A phenylalanine sits at the start of a helix, just past a stretch rich in acidic residues, so oily and charged surfaces lie side by side. This is the site on our target, a DUF4019 domain-containing protein from unclassified Gemmatimonadaceae, and facing it is a 71-residue minibinder.

Target sequence: MRRPTLRRVLSIALLVAAAAACHRTAGGVEPGAAAPVVAVQQFLAAAKAQDIQAMGAVWGNAEKPMREFAPRQEYERRLLIMMCHLRHDESRIGGPQTGEAGRIVFRVDLTQGTKAVSANFTTVKNAGTGRWFVEDFDFPATRALCANPPANP

Starting binder: SDEDLTEDERRERVLEIARRLERMPDDERVRVRTRDALGEPVEWTPEELKEYIYLTGRAPPEVEFLYPPEQ

The predicted pose of the binder on its target:
């Protein structure tokens, strides 16, 4: 029979503090992320949380966020399809690789139950704001995670 | 490259690829090859690439259509 120690109490407090530190205002008013890996982290976290608004906030290209390319209903439907492809229990983001035209690419390992896939995620810096967006990910590599895709229009 | 194109030119490229995909025979052996930002090949079925184009409004660079040999 073990008694609680100061180490265990301290560990619990650190976990609470970490959660409080992640308490920052979600979404903010500015699309994109401050760094390429943060864009991927936010994109995957949003997909896991089934939060298409947060997911759309970091999806875009070098010129503008993707939500500016299509009517709201259409881009939201596209986000639902991507969310289906990216449903996961655990993710692991590899180190940055430099791609063409200033892109930064990350290999991401995703698991969903007994399924495991690896897919490259491409990020790009918006030229006007300097913020980073997920531009693309390996759609064929992630298909296995999406058993029941939303109906196509 | 897509960075060198205007938005109208990019849209025209996407429509051209989509139109070509619509005209392809319903043959399970047909593949499409593109390249990712690292220059590595990615192979698609025509249906996968159609869905991607629908999702993003864009086509990957360097689209190559791979047909089975004529029999």

All structures and binding effects here come from computer prediction, with nothing measured at the bench. Each mutant alters the binder and is compared with the parent, the best design up to that point.

## Mutant 1: E48M and Y54L

The binder's Glu48 rests against the target's Pro140 and forms a salt bridge with Arg143. Its Tyr54 hydrogen-bonds to the target's Arg77 and Arg78 and touches Pro153. The double mutant is predicted to bind worse, with no reliable placement on the target. Losing polar contacts may be responsible, but the two mutations cannot be judged separately.

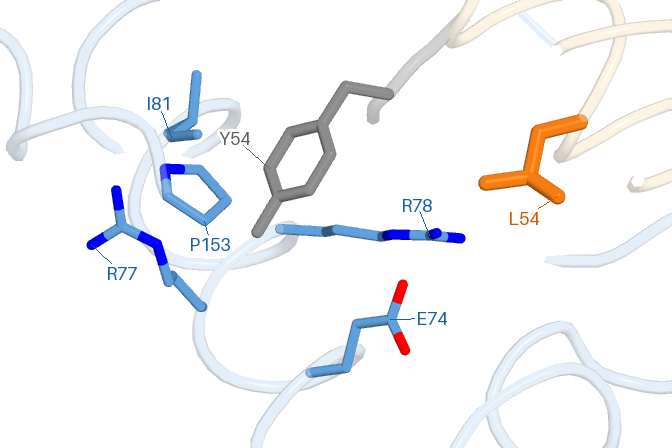
Y54L, laid onto the parent's pose near the target's Arg77, Arg78 and Pro153, with the old side chain gray, the new one orange and target residues blue. Throughout, dashed lines are the polar contacts of just the one model drawn; the text counts only contacts that most of the models share.

## Mutant 2: A37Y

Ala37, in a binder loop, shares a backbone hydrogen bond with the target's Glu100. Tyrosine here is expected to hurt, and the binder's position becomes uncertain. A large ring may crowd a loop that runs this close to the target.

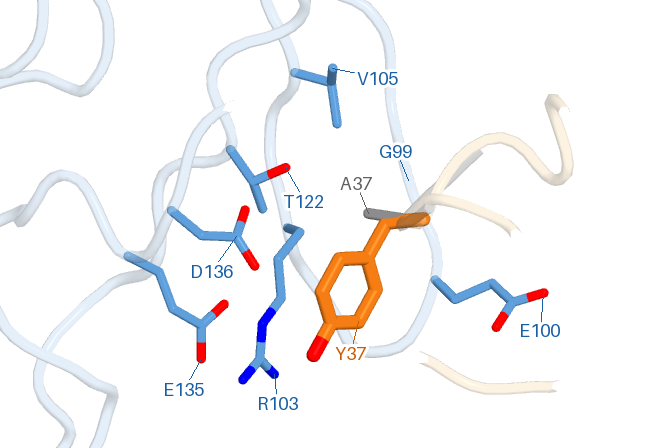
A37Y among the target's Glu100, Arg103, Val105 and Thr122.

## Mutant 3: E7Q

Glu7, in the binder's first helix, lies near a like charge, the target's Glu63. Neutralizing it leaves predicted binding about the same. Gln7 only grazes the target's Lys64 and Phe69, and the repulsion it removes was probably mild.

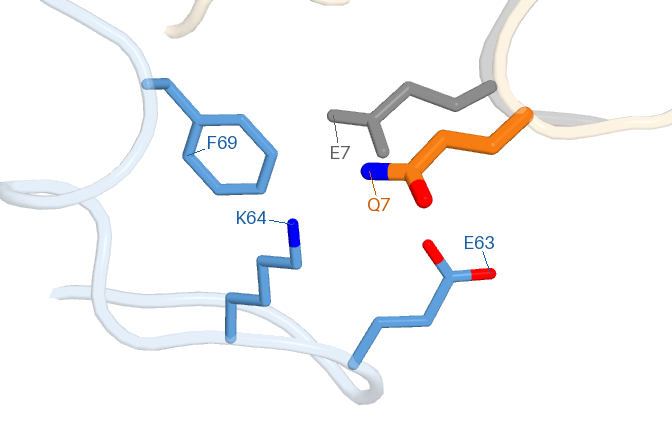
E7Q near the target's Glu63, Lys64 and Phe69.

## Mutant 4: R58L

The binder's loop residue Arg58 forms a salt bridge with the target's Glu135. Leucine is expected to make little difference. It brushes the target's Asn61, Met66 and Glu135, and the bridge from binder Glu48 to target Arg143 also disappears. Neither bridge seems essential in this parent.

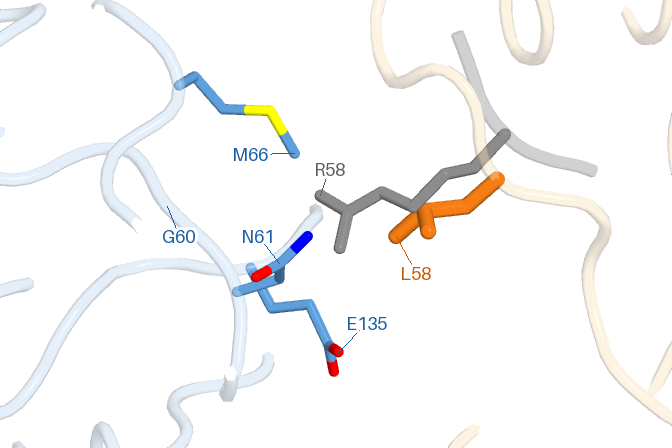
R58L beside the target's Asn61, Met66 and Glu135.

## Mutant 5: L55S

Leu55, in the binder's second helix, nestles against the target's Arg78, Ile81 and Phe139. With serine, predicted binding holds steady. Ser55 still reaches Ile81 and Phe139, while the binder's Ala37 gains contact with the target's Thr122 and its Tyr54 loses a backbone hydrogen bond to Arg78. A small neutral side chain is apparently enough here.

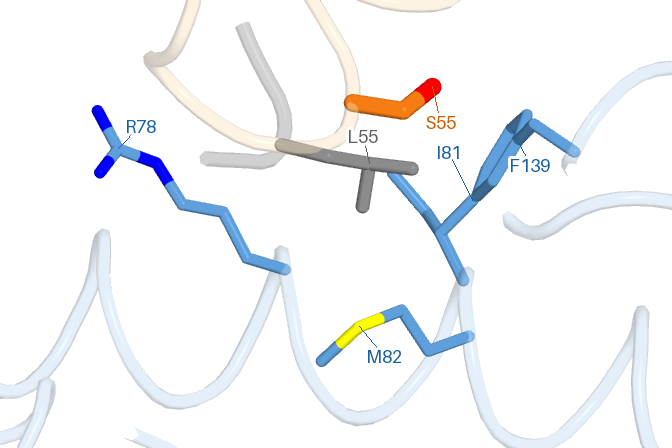
L55S facing the target's Arg78, Ile81, Met82 and Phe139.

## Mutant 6: A37L

The binder's Ala37, backbone-bonded to the target's Glu100, now becomes leucine. This mutant is predicted to bind worse and has no dependable binding position. As with tyrosine, extra hydrophobic bulk seems to suit the loop poorly.

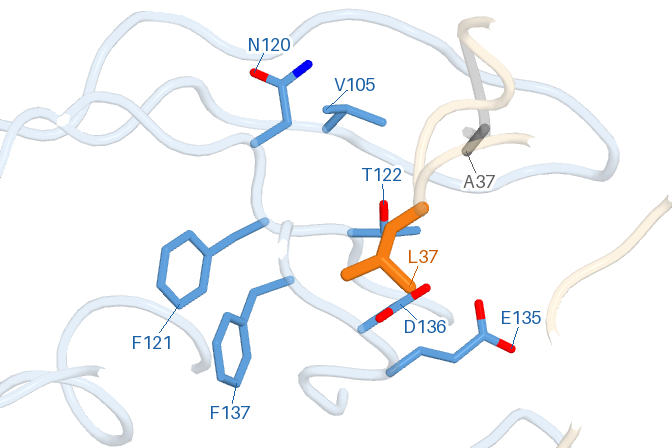
A37L, laid onto the parent's pose near the target's Val105, Asn120, Thr122 and Asp136.

## Mutant 7: E3S

Near the binder's N-terminus, Glu3 leans against the target's Ala101. Serine is expected neither to help nor to hurt. It makes no consistent contact with the target, which suggests that touching Ala101 contributes little.

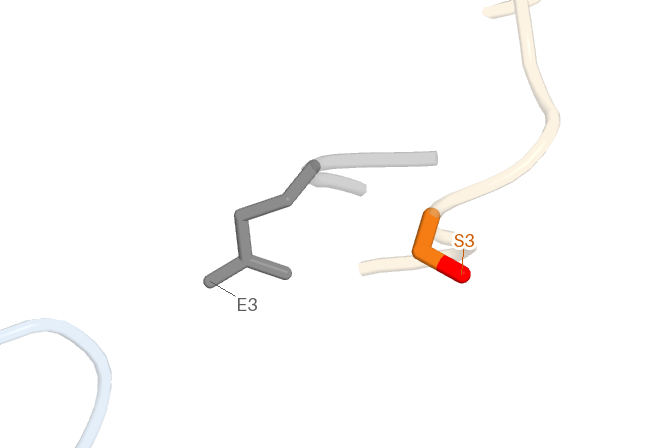
E3S, with the parent laid onto the new pose and no target residue close enough to draw.

## Mutant 8: T56Y

Thr56, in the binder's second helix, skims the target's Met66 and Arg78. Tyrosine leaves predicted binding essentially unchanged.

The ring meets the target's Trp59 and Asp136 and hydrogen-bonds to the Phe137 backbone. The binder's Arg58 also gains a salt bridge to Asp136, and its Ala37 reaches Val105. However, Ala37 loses its bond to the target's Glu100, and binder Tyr52 no longer rests against Asp136. The gains and losses may cancel, and the starting design remains the parent.

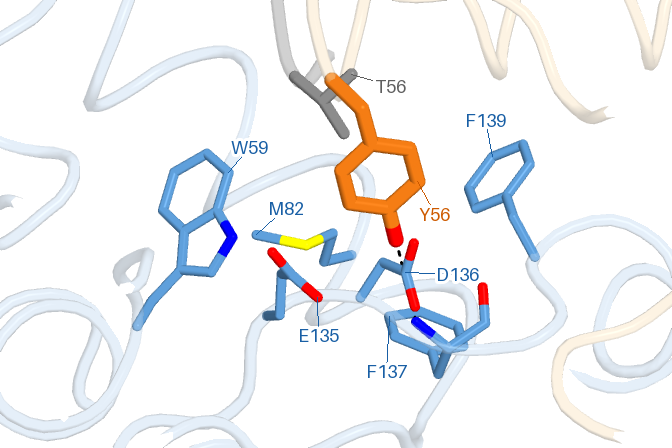
T56Y near the target's Trp59, Asp136 and Phe137.

## Mutant 9: E3D

The binder's Glu3, which touches the target's Ala101, is shortened by one carbon. The mutant is predicted to bind better. Asp3 forms a salt bridge with the target's Arg103, probably because the shorter side chain places its charge more suitably. E3D is carried forward in the new parent.

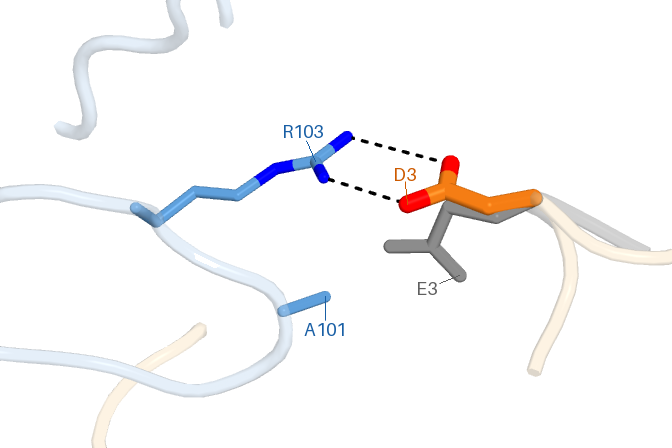
E3D beside the target's Ala101 and Arg103.

## Mutant 10: E48V

In this parent, the binder's Glu48 lies against the target's Pro140 and Arg143, forming a salt bridge with the latter. Valine is expected to hurt badly, and no convincing complex emerges. Mutant 4 lost that bridge without harm, so valine's short reach and poor fit in helices may matter as well as the missing charge.

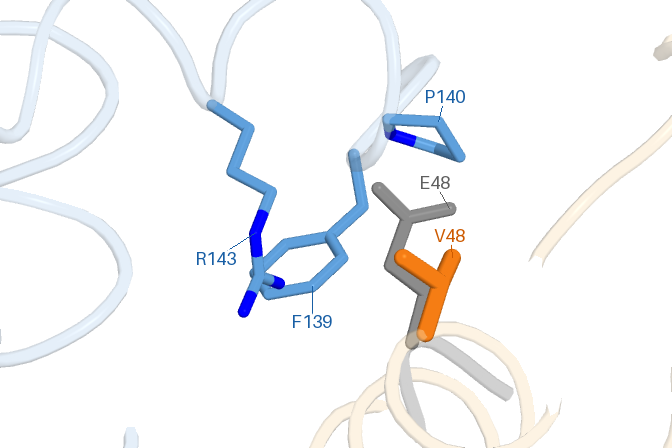
E48V near the target's Phe139, Pro140 and Arg143.

## Mutant 11: G39Y

The binder's Gly39 makes only glancing contact with the target's Glu100. With tyrosine, the design is predicted to bind far worse, and its placement is unreliable. Glycine allows backbone angles that other residues resist, so the loop may need its flexibility or its small size.

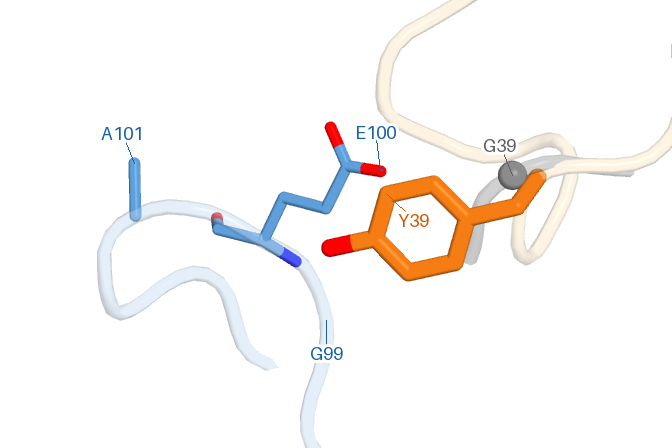
G39Y, laid onto the parent's pose by the target's Gly99, Glu100 and Ala101.

## Mutant 12: A37N

The binder's Ala37 keeps its backbone bond to the target's Glu100 and, in this parent, also touches Arg103 and Thr122. Asparagine is predicted to bind far better.

Surprisingly, Asn37 has no lasting contact with the target. The whole binder shifts, and its Arg35 now forms a salt bridge with the target's Glu100 and lies against Arg103, despite their like charges. The binder's Val42, Trp44 and Glu48 lose close contact with the target's Pro140, Phe139 and Arg143, respectively.

Asparagine often stabilizes turns, so it may act by shaping the loop in a way leucine and tyrosine cannot. A37N joins E3D in the parent.

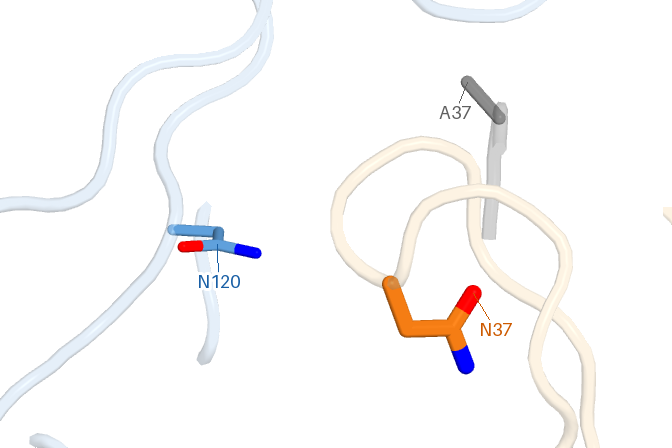
A37N near the target's Asn120, with the previous parent laid onto the new pose.

## Mutant 13: D36Q and L55D

The binder's Asp36 now makes backbone-mediated hydrogen bonds with the target's Asn120, Thr122 and Asp138, while sitting near the like charges of Asp136 and Asp138. Its Leu55 fits against the target's Arg78, Ile81, Met82 and Phe139.

Together the mutations are expected to hurt severely, leaving no trustworthy binding position. A charge in that oily patch could cost much more than serine did, but disturbing the Asp36 loop could also explain the result.

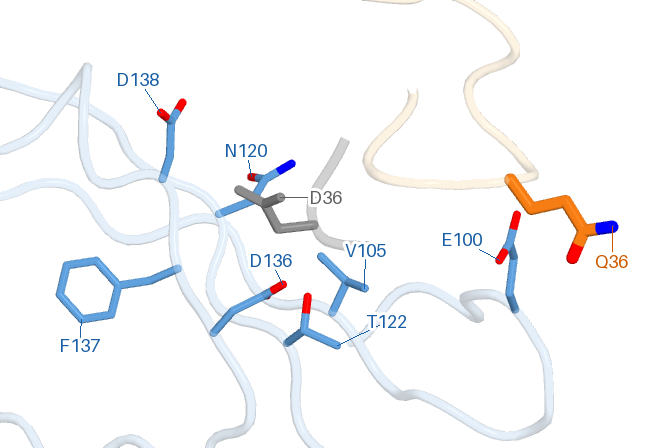
D36Q, laid onto the parent's pose near the target's Asn120, Thr122, Asp136 and Asp138.

## Mutant 14: D36E and E51D

Both mutations preserve charge. One lengthens the binder's Asp36, with its hydrogen-bond network. The other shortens its Glu51, which hydrogen-bonds to the target's His85 and forms a salt bridge with Arg143. The pair is predicted to bind far worse, and the complex is poorly defined. Side-chain length probably matters at one or both positions.

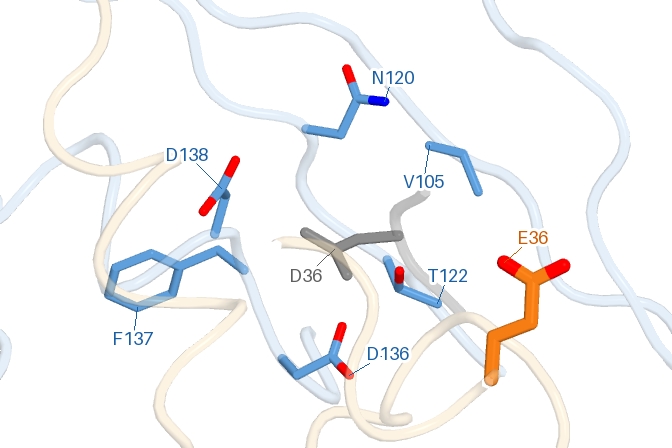
D36E, laid onto the parent's pose by the target's Asn120, Thr122 and Asp138.

## Mutant 15: Y54H and R58Q

The binder's Tyr54 lies along the target's Glu74, Arg78 and Ile81, hydrogen-bonding to Glu74 and, through the backbone, to Arg78. Its Arg58 now pairs with the target's Glu63. Changing both is expected to hurt greatly, and the binder finds no clear placement. Histidine's shorter reach or the lost charge pair could be responsible.

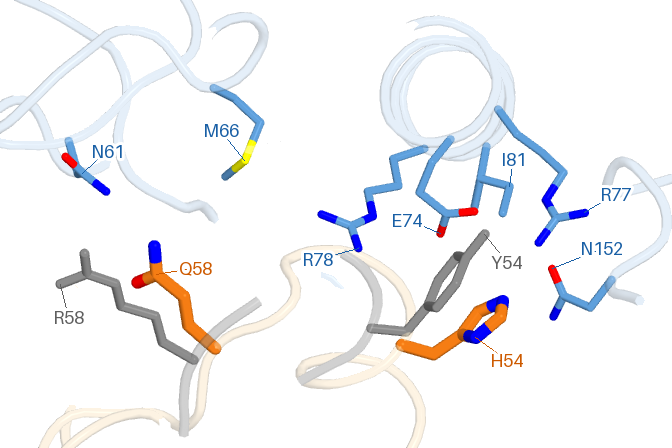
Y54H and R58Q, laid onto the parent's pose near the target's Asn61, Glu74, Arg78 and Ile81.

## Mutant 16: Y52F

The binder's Tyr52 touches the target's Asp136 and Phe139 and hydrogen-bonds to Asp136. Phenylalanine removes only the hydroxyl, yet is predicted to bind far worse, with no credible docked structure. Asp136 likely needs a polar partner when the binder covers it.

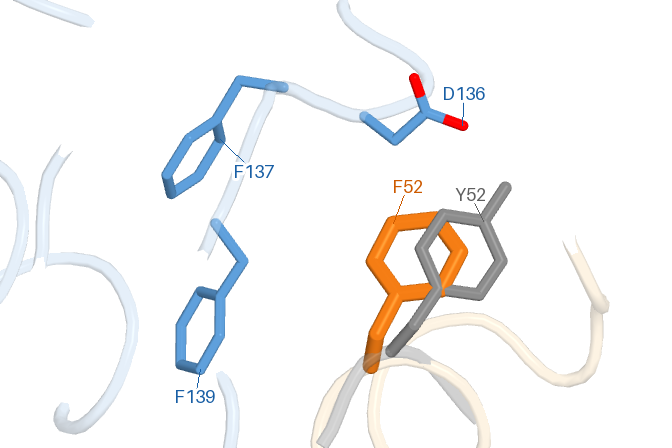
Y52F facing the target's Asp136, Phe137 and Phe139.

## Mutant 17: N37Q

The binder's Asn37, which has no persistent target contact, grows by one carbon. Glutamine is expected to hurt a great deal, and the binding position becomes uncertain. Contacts do not explain this. Across the variants tried, the loop seems to accept only short side chains and to prefer asparagine.

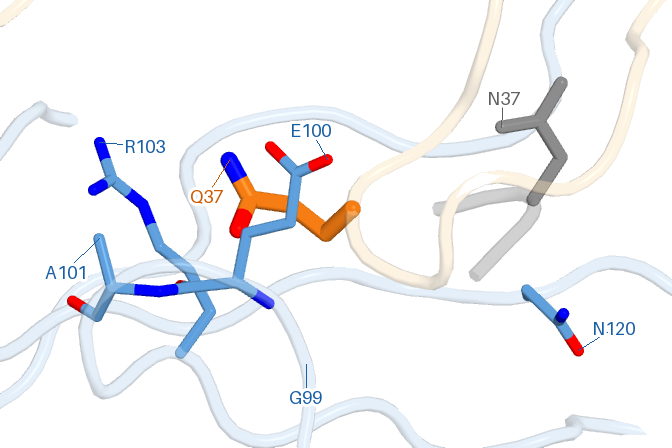
N37Q, laid onto the parent's pose near the target's Glu100, Arg103 and Asn120.

## Mutant 18: Y52E

The binder's Tyr52, hydrogen-bonded to the target's Asp136 and touching Phe139, becomes an acid. The mutant is predicted to bind far worse and cannot be placed with confidence. Like phenylalanine, charged glutamate has no hydrogen to donate to Asp136, and it probably adds repulsion.

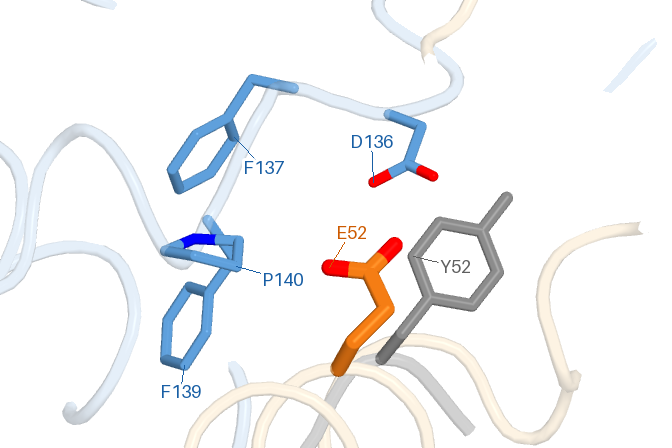
Y52E near the target's Asp136, Phe139 and Pro140.

## Mutant 19: Y52K and P61E

The binder's Tyr52, beside the target's Asp136 and Phe139, becomes lysine. Its Pro61, in a strand with no regular target contact, becomes glutamate. This combination is predicted to bind better and becomes the parent.

Lys52 still touches both target residues, forms a salt bridge with Asp136 and hydrogen-bonds to the Phe137 backbone. Glu61 stays out of the interface. The binder's Glu7 gains a salt bridge to the target's Lys64, while its Arg35 loses the one to Glu100. Lysine fits the apparent need for a donor near Asp136, but neither mutation is tested alone, so the credit cannot be assigned.

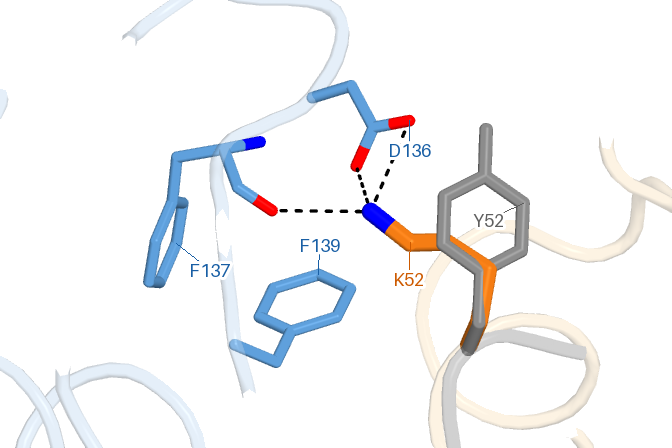
Y52K beside the target's Asp136, Phe137 and Phe139.

## The resulting design

The best design overall carries E3D, A37N, Y52K and P61E. It is predicted to bind far better than the start, with a confidently modelled interface.

Final binder: SDDDLTEDERRERVLEIARRLERMPDDERVRVRTRDNLGEPVEWTPEELKEKIYLTGRAPEEVEFLYPPEQ

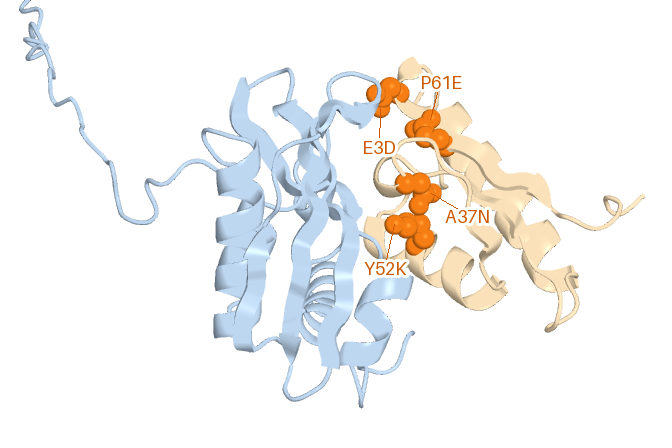
The final complex, with the target pale blue, the binder pale orange and side chains that differ from the start as orange spheres.

## What this target wants

The predictions favor an interface built around the binder's second helix. Position 52 suits a long hydrogen-bond donor, tyrosine or lysine, that reaches the target's Asp136 while lying against Phe139. Phenylalanine and glutamate are best avoided there.

Along that helix, the favored design keeps Glu48 by the target's Pro140, Glu51 by His85 and Arg143, Tyr54 by Glu74 and Arg78, and Leu55 against Ile81, Met82 and Phe139. Valine at 48 is disfavored, while serine at 55 is tolerated in the starting design. The evidence for keeping Glu51 and Tyr54 comes only from double mutants.

In the binder's loop, the predictions favor Asn37 and Gly39 and penalize bulkier replacements. Asp36, bonded to the target's Asn120, Thr122 and Asp138, is worth keeping too, though it is never changed alone.

At the edges, the favored design pairs opposite charges: binder Asp3 with the target's Arg103, Glu7 with Lys64, Arg33 with Glu100, and Arg10 and Arg58 with Glu63. Among these positions, only the aspartate at 3 brings a predicted gain when tested alone.